# Antibody Substitutions Against the Photosystem I Assembly Protein Ycf3

The target is the photosystem I assembly protein Ycf3 from *Microcystis aeruginosa*, and the binder is an antibody Fv.

Target sequence: MAYLNRGVLYYHQQQEPDLALSDYNQAININPREAQAYANRGVLYYYRQEREKAIRDLRQAAELFRQQGDAFYEEIMKVLRELGAV

Starting design, heavy and light variable domains: VH: EVQLVESGGGLVQPGGSLRLSCVASGLTVSKYPMSWVRQAPGKGLEWVSAIHSKGGFTYYSDSVKGRFTISRDSSMNTLYLQMDSLRVEDTAVYFCAREFYEYNEGAILGSHGLDYWGQGTLVTVSS VL: QSVVTQPPSVSAAPGQKVTISCSGGSFNLKYSSVSWYQQLPGTAPKLLIYDDNKRPSGIPDRFSGSKSGTSATLDITGLQTGDEADYYCGTSRFIFLIQVFGGGTKLTVL

Computed backbone of the complex, before any changes:
Amino acid sequence: MAYLNRGVLYYHQQQEPDLALSDYNQAININPREAQAYANRGVLYYYRQEREKAIRDLRQAAELFRQQGDAFYEEIMKVLRELGAV
Amino acid sequence: EVQLVESGGGLVQPGGSLRLSCVASGLTVSKYPMSWVRQAPGKGLEWVSAIHSKGGFTYYSDSVKGRFTISRDSSMNTLYLQMDSLRVEDTAVYFCAREFYEYNEGAILGSHGLDYWGQGTLVTVSS
Amino acid sequence: QSVVTQPPSVSAAPGQKVTISCSGGSFNLKYSSVSWYQQLPGTAPKLLIYDDNKRPSGIPDRFSGSKSGTSATLDITGLQTGDEADYYCGTSRFIFLIQVFGGGTKLTVL
């Protein structure tokens, strides 16, 4: 959780995408089922134009949200459809 | 003292085209995500299109996708909306607005609102 | 698809409190920030609340926002006749800068 929150801060308020990526990676290492961490890392990869890495992470986030019964699954699936990945 | 000024609205027949402009002062258009939002007479707000500050990413509502094109010109500090194949249901006041982007703990990344708005320009699509 | 819902109208007398709701239904507000906009007659919308409960500079504290689960609320206390306006909640869809607005609530001050 702390790494997830700090990574978002680095990305948006401090314009530090590499530090944000490091924090998202750490959040996933600590909790591999943290759907928000994959979603945020997928967004970061998308805006860095790393499309395949973005799709991989967004798919993982979607699957985790689905397993957790979280309706945000549908929002991520709409993004994946726009990217041509479903 | 941010100011956004829309222009280019007017009366046009169905199937016609218009280009809207939004000239900014007090901010640099290319440094912020920017949106077009419209409001049909007597109706609510409807988001139309957005352009991200980074990488030139553009987004459209389903109602305008394929017909409208958002763009910007950094040298003129201006946001544009090219509207083609206009329909009667496109009749509205069109606002440009700046995306306000701020982290909210626990929220997944996204826009947090529109903090500066222009006064709008009226587009009327009628025979 | 993702639609946020507001009551079409609310009313109260000067000095009273009103509450305007914004419900996501199937759209999950849990992962998105909610903003509120005031639109006075004949004017452009103005940002009233951002990030669920924060006020931009110049917005008095009698305007307050909150969010719980799939629902958000704008409270207006000490109602004034100048508060008569349309109020919109807004949020964004993930990643694509897509804005989603509620249908709007007309506030009448009697």

Every structure described here, and every verdict on binding, is a computed prediction drawn from a modelled interface, not a measurement. Binder residues carry the prefix H: (heavy chain) or L: (light chain), target residues carry none, and numbering runs sequentially along each chain.

## The tip of CDR-H2 and the first light-chain loop

The first mutant, H:G55->K/L:Y31->L, changes one residue in CDR-H2 and one in CDR-L1. After these substitutions, the predicted affinity for the target is lower, and the starting design remains the working design. The first substitution puts a long, positively charged side chain where there was none; the second trades an aromatic ring with a hydroxyl for a smaller aliphatic group. The model places neither the starting design nor the mutant on the target with any confidence, so no contact can be cited for either residue. The contacts leave the result unexplained, and the two substitutions cannot be separated.

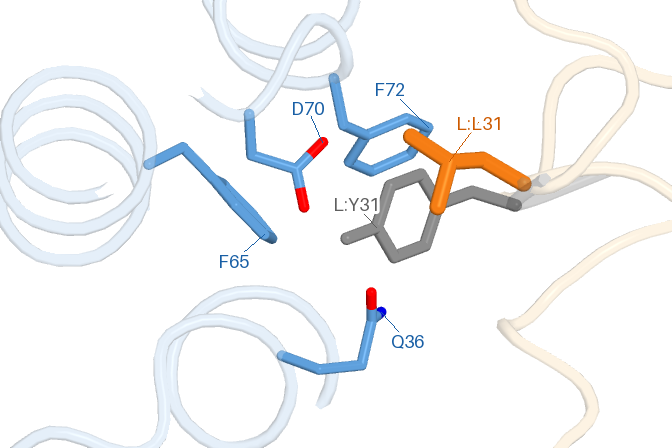
L:Y31->L, with the old side chain in gray, the new one in orange and target residues Q36, F65, D70 and F72 in blue. These views use one predicted model apiece and draw its polar contacts as dashes; the text counts only contacts that most of the models share.

## CDR-H3 and the glycines of CDR-H2

The next mutant carries H:E102->Y, in CDR-H3. This variant is thought to leave the binder better able to bind the target, and it becomes the working design. The substitution removes a negative charge and supplies a large, polar aromatic ring. The starting design offers no reliable view of E102 at the interface, and in the new model Y102 holds no lasting contact with the target. The gain may owe something to the lost charge, but no direct contact confirms it.

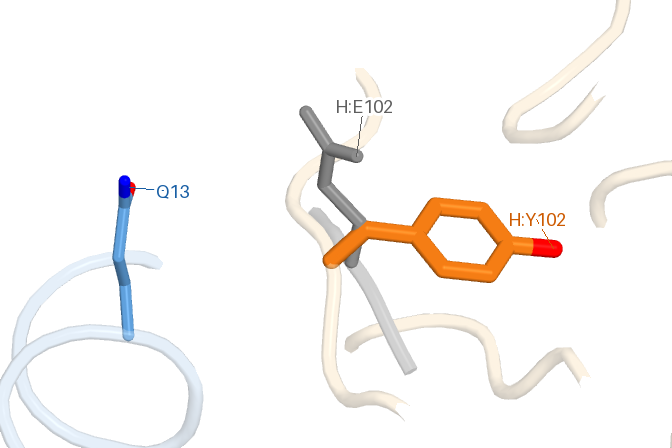
H:E102->Y, shown with target residue Q13.

H:G56->S adds a small hydroxyl-bearing side chain in CDR-H2. By the model's reckoning, this mutant is about as good a binder as the working design, so the substitution is not carried forward. G56 has no lasting contact with the target, whereas S56 forms a hydrogen bond to Q49. Serine and glutamine are both polar and suit each other, yet the extra bond brings no predicted advantage. One plausible reason is that a hydrogen bond at an exposed polar site largely replaces bonds to water.

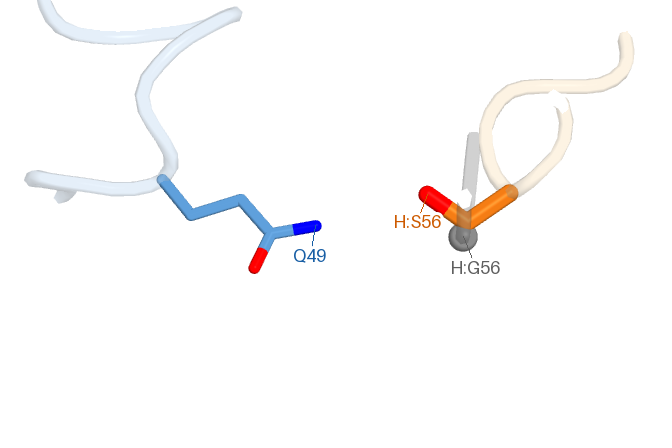
H:G56->S, shown with target residue Q49.

One position earlier in the same loop, H:G55->Y replaces glycine with a bulky aromatic residue. In summary, this is a predicted setback, and the working design stands. G55 only grazes Q49 in the working design; with Y55 in its place, the model no longer settles on a trustworthy placement. The likeliest reading is one of size: a large side chain may not be easily accommodated here. That would also fit the earlier result with lysine at this position, although lysine was tested alongside a second substitution.

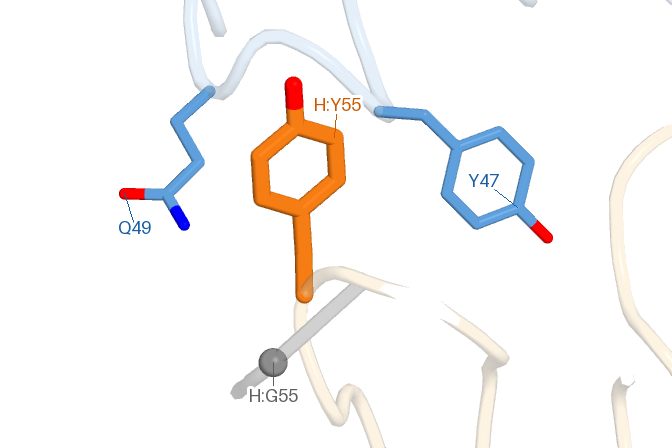
H:G55->Y laid onto the earlier design's pose, shown with target residues Y47 and Q49.

## The light-chain loops and H:H52

The mutant H:H52->F/L:Y31->V/L:F96->Y alters CDR-H2, CDR-L1 and CDR-L3 together. It is expected to weaken binding by a large margin, and none of the three substitutions is kept. In the working design, H:H52 lies against Y47. L:Y31 covers Q36, F65, D70 and F72 and also hydrogen-bonds to D70, while L:F96 sits against Y46, V79 and E82. The mutant has no dependable pose in which to look for replacements. Valine gives up both the ring and the hydroxyl of Y31, and the tyrosine at 96 adds a polar group beside V79; either change could contribute, as could the one at H52, and this mutant cannot apportion the loss.

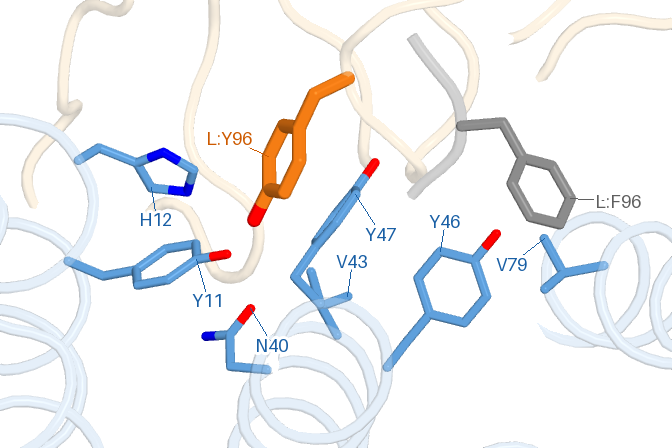
L:F96->Y laid onto the earlier design's pose, shown with target residues Y11, H12, N40, V43, Y46, Y47 and V79.

L:Y31->R tests the CDR-L1 position alone. After this substitution, the predicted affinity for the target is much lower, and Y31 stays. The tyrosine starts from the same contacts as before: packing over Q36, F65, D70 and F72, with a hydrogen bond to D70. Arginine might look promising beside the negatively charged D70, but the model finds no confident placement for the mutant. A reasonable inference is that charge attraction does not make up for the neutral aromatic surface that arginine lacks.

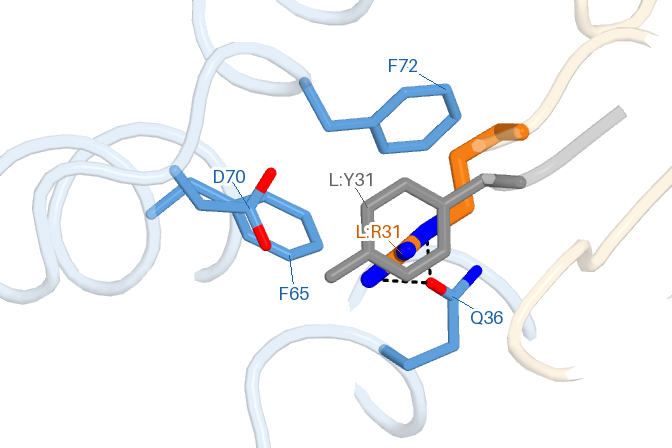
L:Y31->R, shown with target residues Q36, F65, D70 and F72.

## CDR-H3 with the light-chain loops

H:E105->S/L:I95->L pairs a change in CDR-H3 with one in CDR-L3. The double mutant is thought to leave this binder better able to bind the target, and both substitutions enter the working design. Neither E105 nor S105 holds a lasting contact with the target. At the light-chain position, isoleucine and leucine make the same recorded contacts: each packs against V43, Y46 and V79, and each hydrogen-bonds to Y47 through its own backbone. The contacts therefore do not explain the gain, and it cannot be assigned to either residue. Leucine does at least preserve the greasy character that this patch of the target accepts.

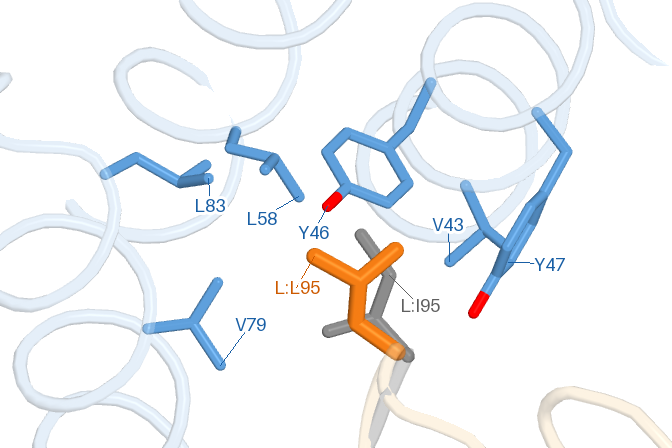
L:I95->L, shown with target residues V43, Y46, Y47, L58, V79 and L83.

H:Y102->W/L:Y31->F exchanges one aromatic residue for another in both CDR-H3 and CDR-L1. By the model's reckoning, this mutant is a far weaker binder than the working design, and both tyrosines are retained. Y102 merely brushes H12 beforehand, while Y31 keeps its packing over Q36, F65, D70 and F72 and its hydrogen bond to D70. No reliable pose survives the change. Phenylalanine keeps the ring of Y31 but lacks the hydroxyl, so the lost polar group may matter; the larger tryptophan at 102 may equally be to blame.

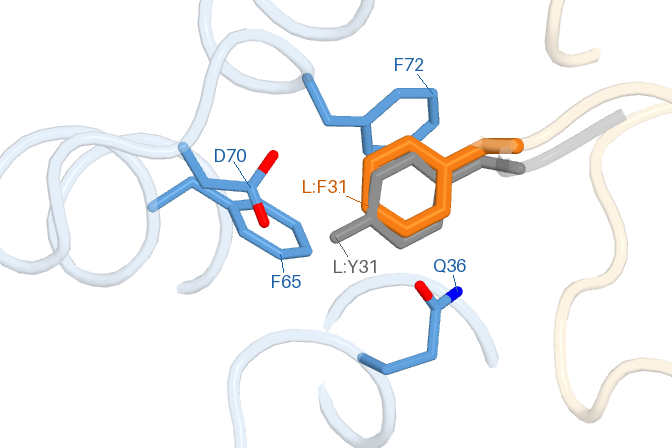
L:Y31->F, shown with target residues Q36, F65, D70 and F72.

H:G106->D introduces a negative charge into CDR-H3. In summary, it is a large predicted setback, and G106 remains. The glycine has only a marginal contact with L4, and the mutant yields no pose that can be trusted. Aspartate is larger than glycine and charged, and it would gain little from a greasy neighbour such as L4. That is a possible reason for the loss in this particular background, not a demonstrated one.

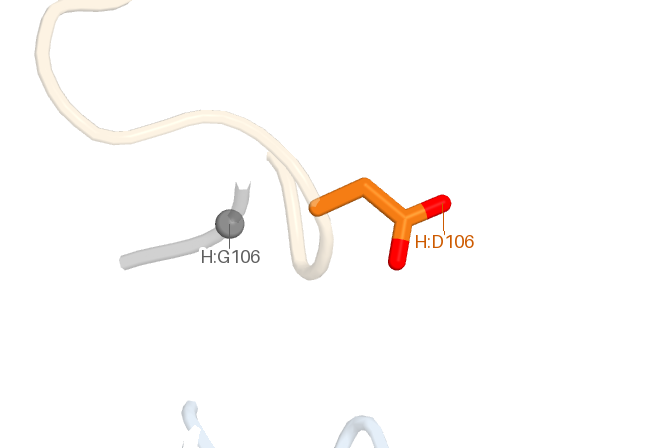
H:G106->D laid onto the earlier design's pose, with no target residue close enough to be drawn.

## CDR-H2 and its partners in CDR-H3

H:S53->G removes a small polar side chain from CDR-H2. It is expected to weaken binding, and S53 is kept. The serine has no lasting contact with the target, and the glycine mutant lacks a confident pose, so direct contacts offer no explanation. Glycine does allow a backbone more freedom, which might make this loop less well ordered.

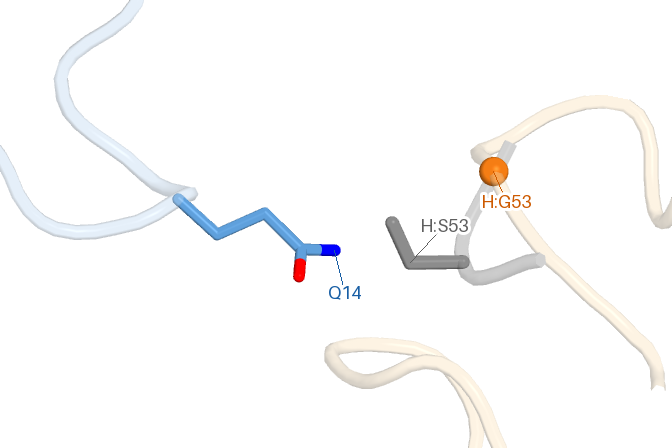
H:S53->G laid onto the earlier design's pose, shown with target residue Q14.

H:H52->L/H:Y101->I puts aliphatic residues into CDR-H2 and CDR-H3. After these substitutions, the predicted affinity for the target is lower, and neither is adopted. L52 still lies against Y47, as H52 did. Y101 had only a slight contact with Q13, whereas I101 packs against Y11 and Y47. The binder shifts in the model, however, and other contacts change with it: H:F57 leaves Y47, L:F94 leaves A39, and H:Y59 loses its hydrogen bond to Y47 while coming to rest on Y46. The new greasy contacts of I101 seem not to repay these losses, though the share of each substitution is unknown.

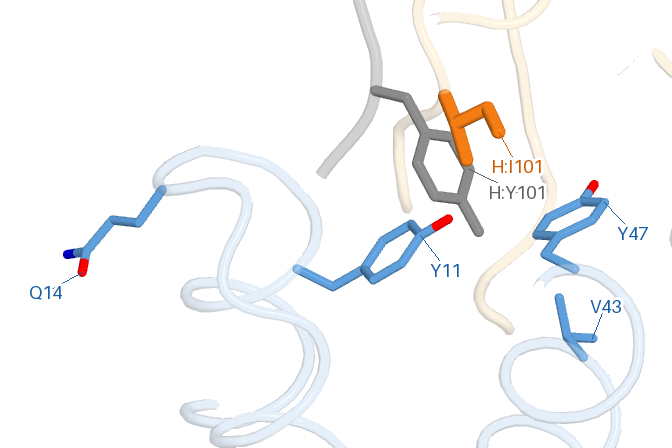
H:Y101->I, shown with target residues Y11, Q14, V43 and Y47.

H:K54->S/H:G106->D/H:H112->R combines one change in CDR-H2 with two in CDR-H3. The triple mutant is thought to leave this binder better able to bind the target, and all three substitutions are carried forward. S54 grazes Y47 just as K54 did. D106 lightly touches Q36 where G106 touched L4, and neither H112 nor R112 has a lasting contact. Elsewhere, L:Y31 gains a hydrogen bond to Q36. Since D106 alone fared far worse, its effect appears to depend on its companions. The positive charge of R112 may help to offset the negative charge of D106, but no variant isolates that pairing.

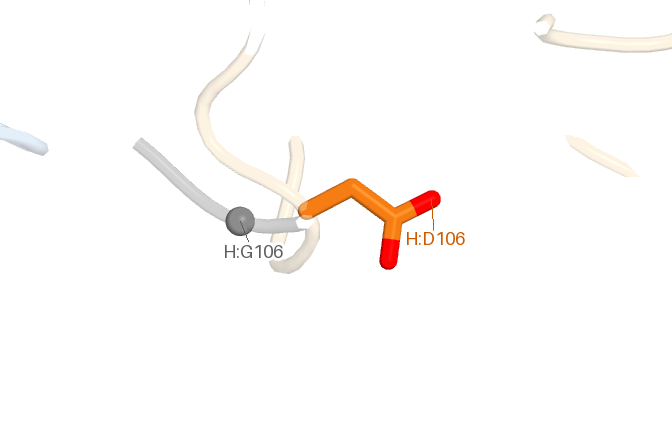
H:G106->D, with the old binder laid onto the new pose and no target residue close enough to be drawn.

H:S53->E returns to CDR-H2 with a longer, negatively charged side chain. By the model's reckoning, this mutant is a stronger binder than the working design, and it takes that place. The contacts do not show why. S53 touched Q15 lightly, E53 has no lasting contact, and H:L109 gives up its packing against Y11. Because the substitution was made alone, the predicted gain does belong to it, but its cause remains open.

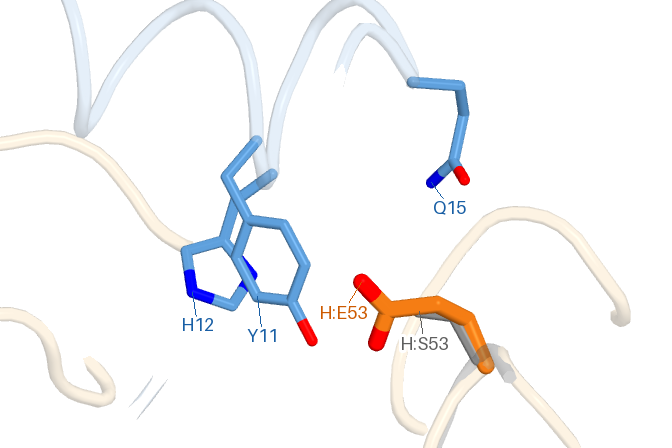
H:S53->E, shown with target residues Y11, H12 and Q15.

## The hydrophobic residues of CDR-H2 and CDR-L3

H:F57->L/L:L95->I/L:F96->G reduces or reshapes three hydrophobic side chains. In summary, the mutant is a predicted setback, and the working design is unchanged. L57 reaches the same residues as F57, namely Y46, Y47 and Q49. I95 keeps its packing against V43, Y46 and V79 but loses the backbone hydrogen bond to Y47. G96 gives up the packing of F96 on V79, E82 and L83, gaining a backbone hydrogen bond to Y47 instead. Around them, H:Y59 trades its contacts with Y47 for a hydrogen bond to Y46, L:Y31 gains packing on A71 and E75, and the salt bridge between L:K30 and D70 disappears. Lost hydrophobic surface at 96 is a likely contributor, but three simultaneous changes prevent a firm assignment.

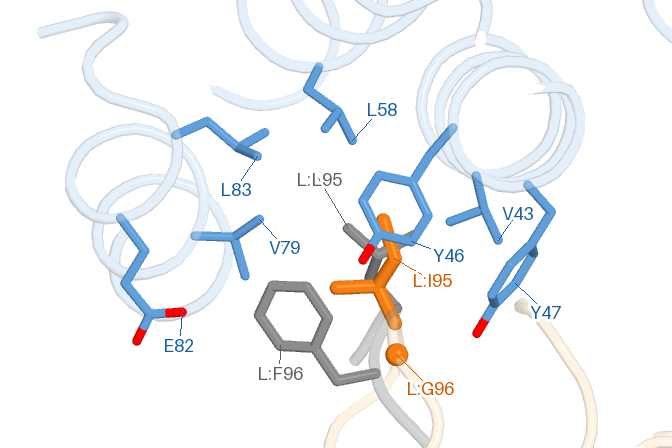
L:L95->I and L:F96->G, shown with target residues V43, Y46, Y47, L58, V79, E82 and L83.

H:F57->L is then made by itself. It is expected to weaken binding, and F57 stays. Leucine again touches Y46, Y47 and Q49, so the list of direct partners does not change. What disappears is the support nearby: H:Y59 loses both its hydrogen bond to Y47 and its packing there, and L:Y31 no longer rests on D70. An aromatic ring probably suits the paired tyrosines Y46 and Y47 better than leucine's smaller aliphatic group.

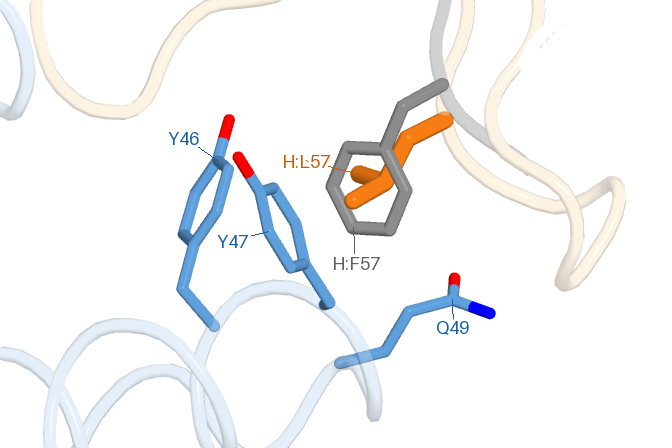
H:F57->L, shown with target residues Y46, Y47 and Q49.

## The flanks of CDR-H3 and CDR-L3

H:N104->S/L:S92->R changes one residue in CDR-H3 and one in CDR-L3. After these substitutions, the predicted affinity for the target is higher, and both are adopted. None of the four side chains, old or new, holds a lasting contact with the target. The recorded changes lie elsewhere: H:R112 gains a hydrogen bond to H12, while L:Y31 loses its bond to D70. An added positive charge at L:92 could favour the approach to a surface that includes E82, but no direct contact supports this, and the two substitutions are not separated.

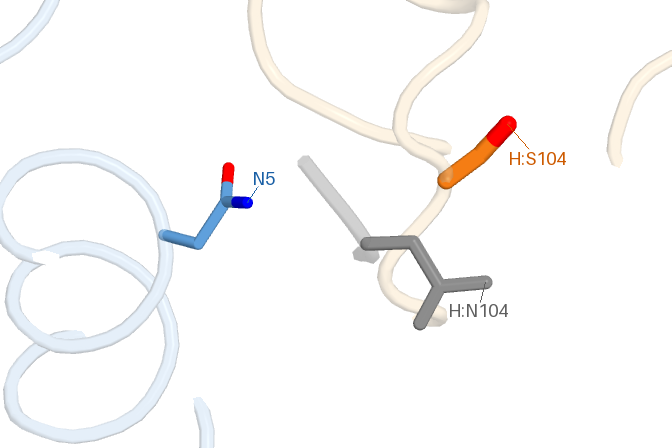
H:N104->S, shown with target residue N5.

## The complete interface

This last mutant is the best design overall, predicted to bind far better than the starting design, and its modelled interface is a confident one.

Final design, heavy and light variable domains: VH: EVQLVESGGGLVQPGGSLRLSCVASGLTVSKYPMSWVRQAPGKGLEWVSAIHESGGFTYYSDSVKGRFTISRDSSMNTLYLQMDSLRVEDTAVYFCAREFYYYSSDAILGSRGLDYWGQGTLVTVSS VL: QSVVTQPPSVSAAPGQKVTISCSGGSFNLKYSSVSWYQQLPGTAPKLLIYDDNKRPSGIPDRFSGSKSGTSATLDITGLQTGDEADYYCGTRRFLFLIQVFGGGTKLTVL

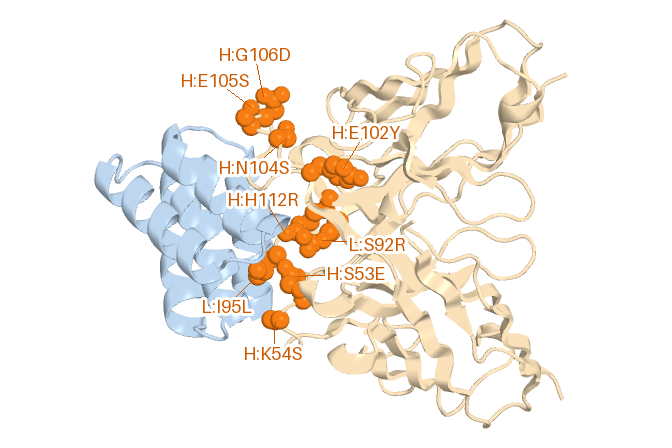
The whole final complex, with the target in pale blue, the binder in pale orange, and the side chains that differ from the start as orange spheres.

## What this target wants from a binder

The predictions favor a largely aromatic and hydrophobic interface, with polar contacts around it. In CDR-L3, L:F94, L:L95 and L:F96 cover a patch that includes V43, Y46, V79 and L83. Large greasy side chains suit it, and L:L95 adds a backbone hydrogen bond to Y47. Replacing F96 with tyrosine or glycine coincided with losses, though always among other changes. Leucine at 95 likewise has only indirect support. Beside this patch, L:R93 forms a salt bridge with E82, a sensible use of positive charge.

In CDR-H2, the predictions favor phenylalanine at H:F57, where leucine alone did worse despite touching the same residues. H:Y59 complements it by packing and hydrogen-bonding to Y47. H:H52 also meets Y47; its replacements accompanied losses, but never alone. A bulky tyrosine at H:G55 is best avoided, and serine at H:G56 offers no evident benefit. Glutamate is preferred to serine at H:53, and serine to glycine, for reasons the contacts do not reveal.

L:Y31 is best kept as tyrosine. Arginine alone did far worse, and leucine, valine and phenylalanine all appeared in losing combinations. Its partners vary, ending with A71, F72 and E75, so its value should not be tied to a single hydrogen bond.

In CDR-H3, H:Y101 and H:Y103 reach N5, V8, L9, H12 and Q13, which suits side chains that are both aromatic and polar. Tyrosine is favored over glutamate at H:102. Aspartate at H:106 calls for caution: harmful alone, it was accepted only together with H:K54->S and H:H112->R. More broadly, a new contact is no guarantee of a better design, and a substitution that touches nothing can still shift the prediction.